# Side-chain replacements in a minibinder for an Ilumatobacter Post-SET domain-containing protein

The target is a Post-SET domain-containing protein from Ilumatobacter, possibly represented here by a single domain.

Target sequence: MRLTHDHIAIPVEVRELGANIGQGLFVRSPIATGEVVAVFSGFAVPAHQFRELPADRQRHAIQVADEIYLVGGEERSLGDYVNHSCDPTTYLSGEITLVAARDLAVGDQLTYDYATSDSTPYDEFECECNAARCRGKVTGEDWMNPMVQRWYEGRFSPYLQRRIDALDR

Starting binder, 82 residues: MALSSEELEVFRTNVRLASTFYDVVSGNPRARAAGSAVPESFLGPAPAGVDWDAFVAELRGYDPDEITPEELAEIAERHRRR

The site spans the target's strand residues Val39, Phe43 to Pro46, Val64, Ile68 and Leu70, together with loops bearing His7, Glu35, Gly42 and Ile96. The binder's first helix lies across this largely nonpolar surface, with further contacts from its second and third helices.

All structures and effects described here come from computation, not experiment. Each trial is compared with the template, the best design up to that point.

## 1. E6L+L17M+S41V

This combination comes out behind in the prediction. In the binder's first helix, Leu6 still rests on target Pro46 but cannot make the glutamate's hydrogen bond to His48, while Met17 keeps the leucine's partners. Binder Phe42 also loses contact with target Ser41. The missing hydrogen bond may contribute, and the template is retained.

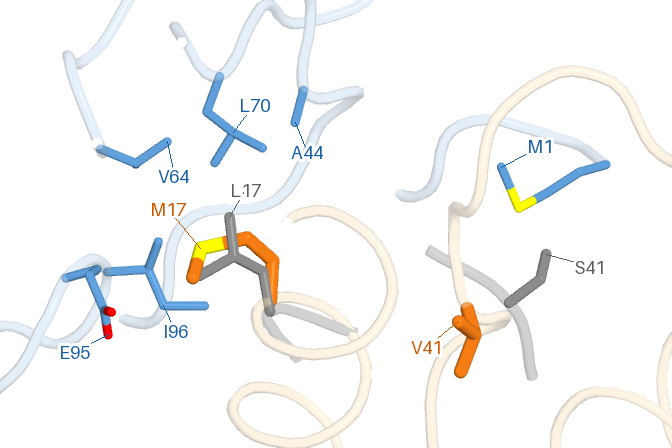
L17M and S41V with target residues including Val64, Glu95 and Ile96; old side chains are gray, new ones orange and target residues blue. Dashes in these pictures mark polar contacts in a single prediction; the text follows the consensus of the predictions, so the two can differ.

## 2. R30I+D53S

The predicted effect is neutral, so neither replacement is kept. Binder Arg30, in the second helix, gives up target Ile10 and a salt bridge to Glu35, and the isoleucine only grazes Ala9. Ser53 loses the aspartate's salt bridge to target Arg2. A new hydrogen bond from binder Ser41 to the target's Gly42 backbone may compensate, or these salt bridges may be worth little.

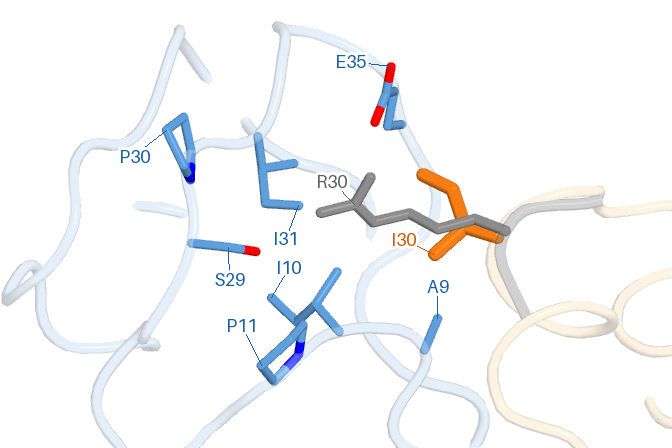
R30I with target Ala9, Ile10 and Glu35.

## 3. N14A+T20P+S36V

Here the predicted effect is negative, and the template stays. Binder Asn14 had packed against target Phe43 and Ala44 and hydrogen-bonded to the latter's backbone, while Thr20 had touched Ile96. None of the new residues makes a lasting contact, and the binder shifts on the site. Proline may distort the first helix, although its effect cannot be separated from the others.

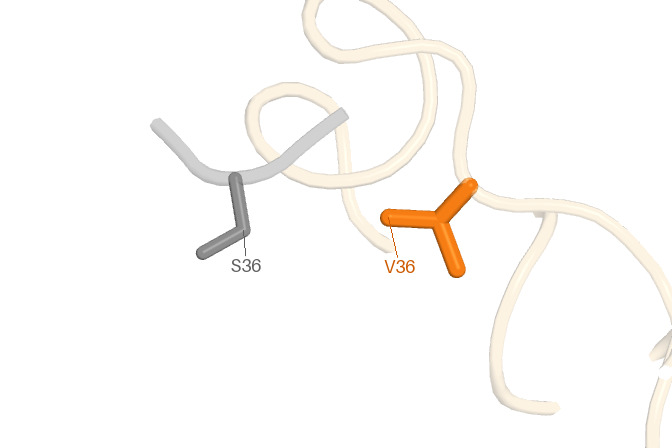
S36V, with the old binder superimposed on the new pose and no target residue near enough to draw.

## 4. F21H

F21H comes out ahead in the prediction and enters the template. The phenylalanine, in the binder's first helix, lay against target His7, Val39, Phe40 and Ser41, whereas histidine keeps only Val39. However, binder Ser41 and the backbone of binder Phe42 now hydrogen-bond to target Gly42. The smaller, more polar ring perhaps lets the third helix settle against this loop.

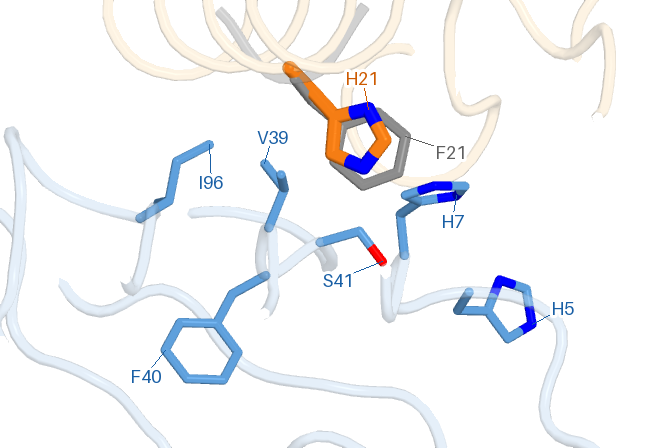
F21H with target His7, Val39, Phe40 and Ser41.

## 5. V24L+F42L

The pair comes out far behind in the prediction and is dropped. Binder Leu24 keeps target Val39 and trades Val36 for Thr97. In the third helix, Leu42 retains target Ser41 but loses the phenylalanine's contact with Gly42 and Leu70, and the hydrogen bonds to Gly42 disappear. Leucine may fill this space less well than a flat ring.

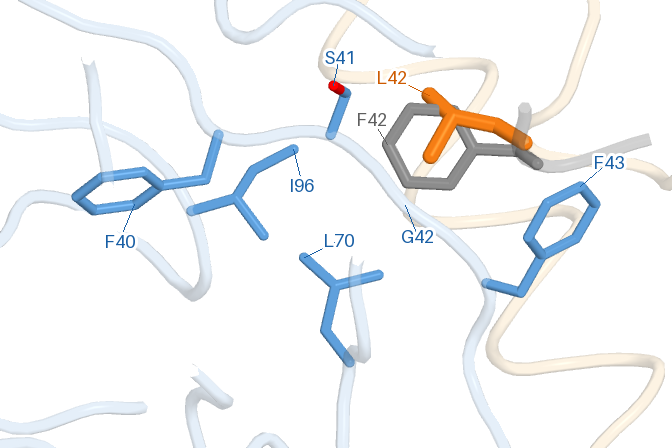
F42L with target Ser41, Gly42 and Leu70.

## 6. L17E

The predicted effect of L17E is strongly negative. Binder Leu17, midway along the first helix, sits against target Val64, Glu95 and Ile96, but the glutamate variant yields no reliable binding arrangement. A carboxylate would probably be costly to bury among nonpolar side chains and beside another acid. Leucine stays.

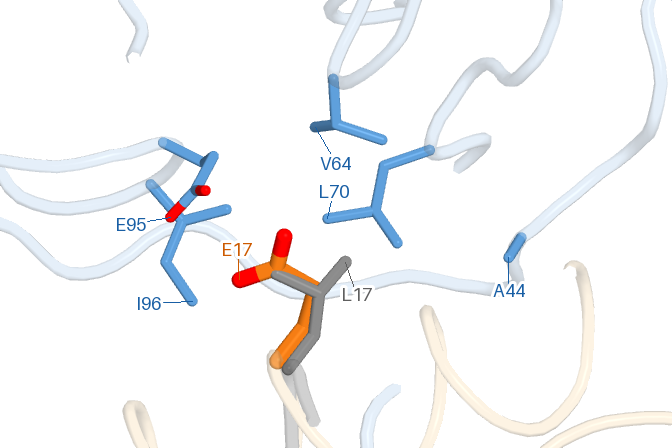
L17E with target Val64, Glu95 and Ile96.

## 7. V24T+S36D+E58A

These replacements leave the prediction essentially level, and the template is unchanged. Binder Thr24, similar in shape to valine, preserves the contacts with target Val36 and Val39. Binder positions 36 and 58 make no persistent contact before or after.

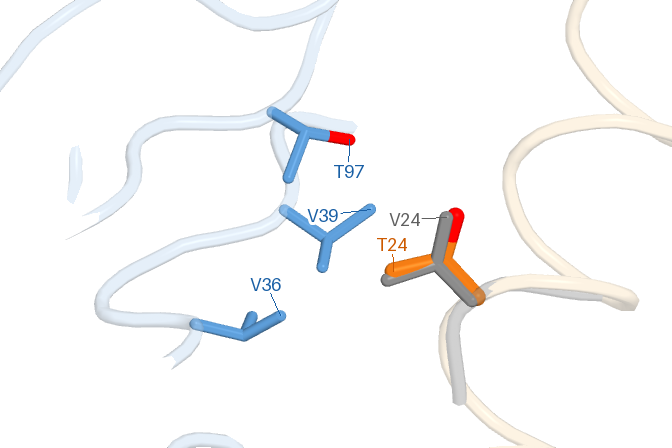
V24T with target Val36, Val39 and Thr97.

## 8. L17W

With L17W, the design comes out far behind in the prediction. No dependable placement of the binder is found, so leucine is kept. Tryptophan is hydrophobic but probably too bulky for the space beside target Val64 and Ile96. Taken with the glutamate result, this suggests that both size and polarity matter here.

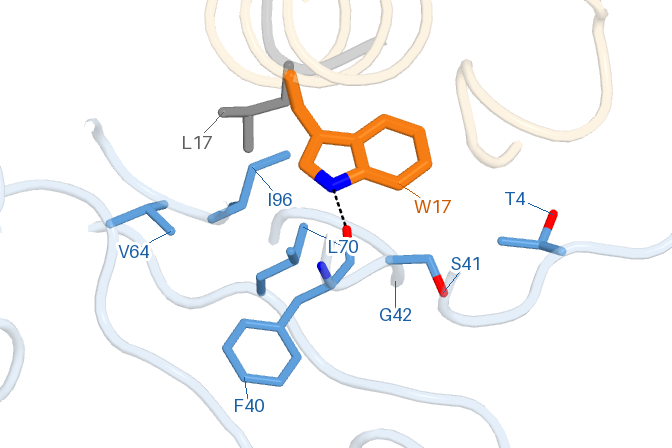
L17W with target residues including Val64, Leu70 and Ile96.

## 9. N28L+F42W

A large negative effect is predicted, and the pair is set aside. Binder Leu28, in a loop, rests more fully on target Val36 than asparagine did. Trp42, however, holds none of the phenylalanine's contacts, and binder Ser41 lets go of target Gly42. The larger ring may not fit, displacing the third helix.

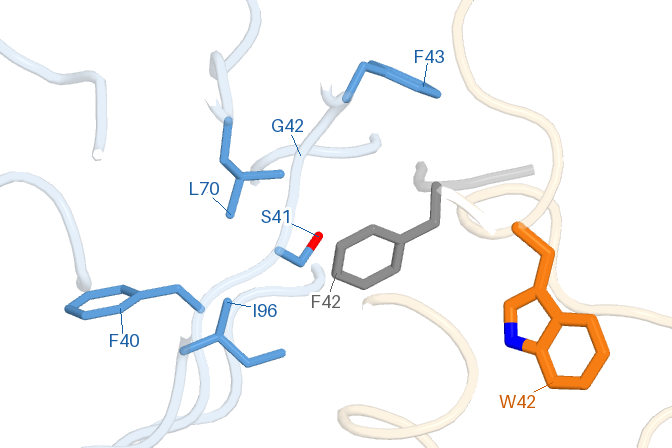
F42W with target Ser41, Gly42 and Leu70.

## 10. S19R+A37S

The predicted effect is positive, and both replacements join the template. Binder Ser37 now touches target His5 from a loop where alanine had no stable partner, and binder His21 gains contact with target Ser41. Position 19, in the first helix, stays clear of the target. Ser37 offers the more direct explanation, but a contribution from Arg19 cannot be excluded.

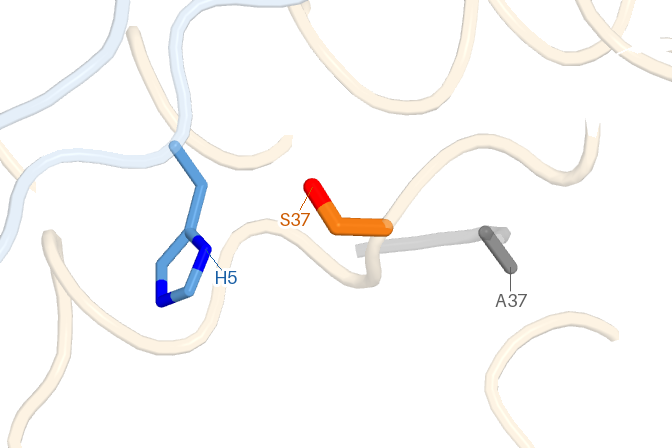
A37S with target His5, the old binder superimposed on the new pose.

## 11. V38S+S41A

This design comes out well behind in the prediction, leaving the template as it is. Binder loop position 38 has no sustained contact as either residue. Ala41 lacks the hydroxyl with which serine can bond to the target's Gly42 backbone, and it only brushes that loop. Binder Phe42 loses its backbone hydrogen bond too, suggesting a loosened third helix.

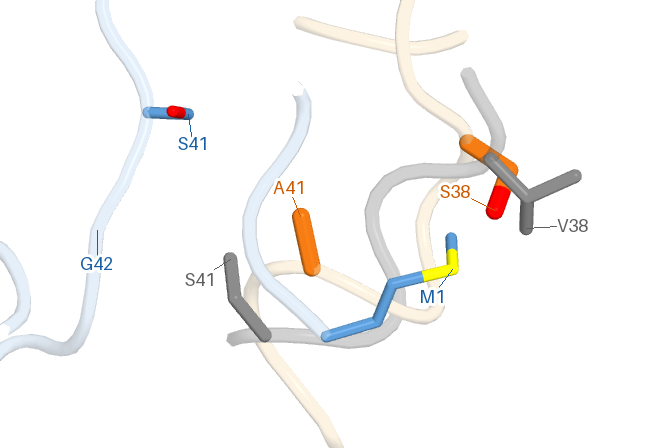
V38S and S41A with target Met1, Ser41 and Gly42.

## 12. A34S+S37A+R81L

Together these have a negative predicted effect and are not adopted. Returning binder position 37 to alanine exchanges the contact with target His5 for a glancing one with Leu3. Binder Ser41 also parts from target Gly42. Positions 34 and 81 of the binder remain without partners, so the result is consistent with a useful Ser37, without isolating it.

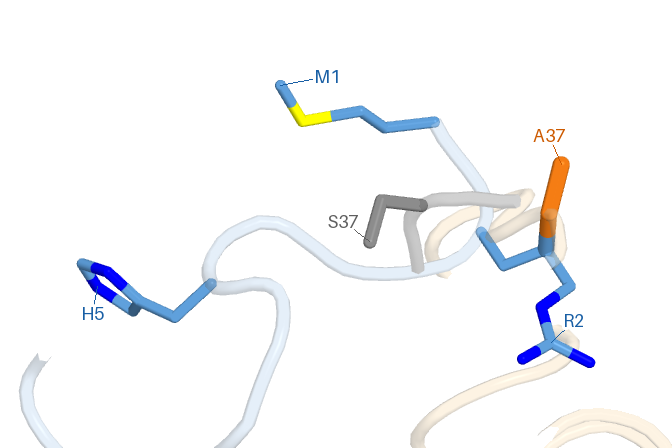
S37A with target Met1, Arg2 and His5.

## 13. V38S+S41A+P47A

The set comes out ahead in the prediction and becomes the template. Binder Ala41 now rests on target Thr4, Ser38 skims target Ser41, and Phe42 keeps its backbone hydrogen bond. Elsewhere, binder Asn28 and Ala34 meet target Val36 and Ala9, while the backbone of binder Ala31 hydrogen-bonds to His7 in place of a packing contact.

Only P47A distinguishes this design from trial 11, so it accounts for the reversal in this background, although that loop position has no steady target contact. Removing proline may free the backbone to accommodate the other replacements.

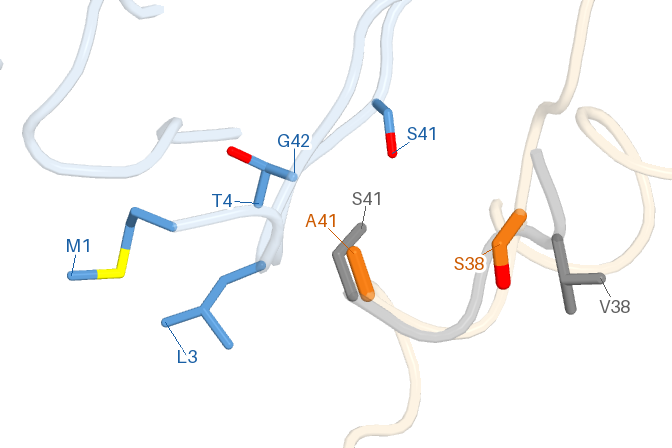
V38S and S41A with target residues including Thr4, Ser41 and Gly42.

## 14. E9L+H21Y+A41S

No appreciable effect is predicted, and the template stands. Binder Leu9 contacts target Ile68 as glutamate did. Tyr21 covers target His7, Val39, Phe40 and Ser41, but loses a hydrogen bond that histidine makes to the Phe40 backbone in this template. Binder Ser41 regains its bond to target Gly42, while binder Ala31 loses its bond to His7. Gains and losses appear to cancel.

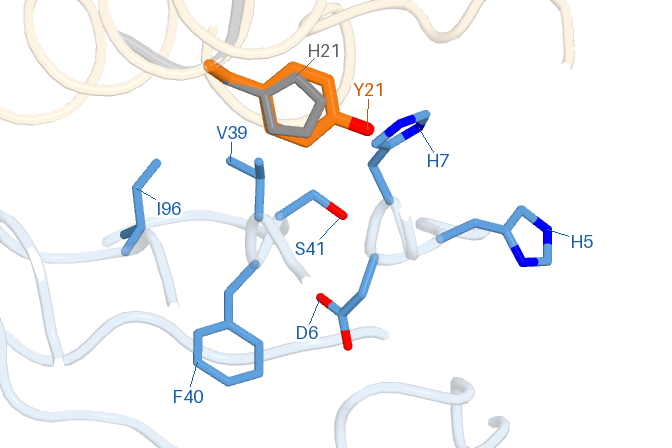
H21Y with target His7, Val39, Phe40 and Ser41.

## 15. H21W+F42N

In the prediction, this pair comes out far behind and is discarded. Binder Trp21 trades the hydrogen bond to target Phe40 for one to the His5 backbone and extends over His7 and Ser41. Asn42 leaves the phenylalanine's place at target Gly42 and Leu70, making only marginal contact with Thr4 and His5. Losing Phe42 is a plausible cause, although tryptophan may share responsibility.

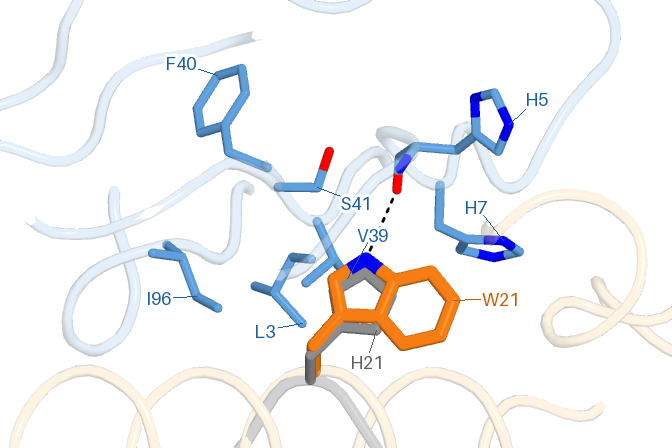
H21W with target residues including His5, His7, Val39 and Ser41.

## What the target favors

The best design is that of trial 13, carrying S19R+F21H+A37S+V38S+S41A+P47A. It comes out far ahead of the starting binder in the prediction, with a confidently modelled interface.

Final sequence: MALSSEELEVFRTNVRLARTHYDVVSGNPRARAAGSSSPEAFLGPAAAGVDWDAFVAELRGYDPDEITPEELAEIAERHRRR

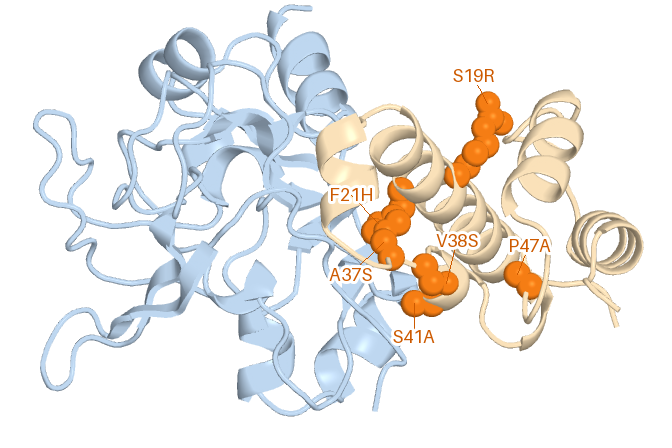
The final complex, with the target pale blue, the binder pale orange and side chains differing from the start as orange spheres.

The predictions favor a first helix with compact side chains against the target's nonpolar surface: binder Val10 on Pro46 and Ile68, Leu17 on Val64 and Ile96, and Val24 and Val25 on Val39. Threonine appears tolerable at position 24. Histidine is preferred to phenylalanine at position 21, where it can hydrogen-bond to the target backbone. Binder Glu6 and Asn14 add hydrogen bonds to target His48 and Ala44, and designs lacking either fall behind.

Beyond that helix, the predictions favor binder Phe42 against target Gly42 and Leu70, with serine at position 37 near the target's His5 and His7. Binder Ser38 and Ala41 are favored only in company with Ala47, and the salt bridges of binder positions 30 and 53 appear dispensable. The clearest changes to avoid are an acidic or very bulky residue at position 17 and the loss of Phe42, since every design replacing it falls far behind in the prediction, though always alongside another replacement.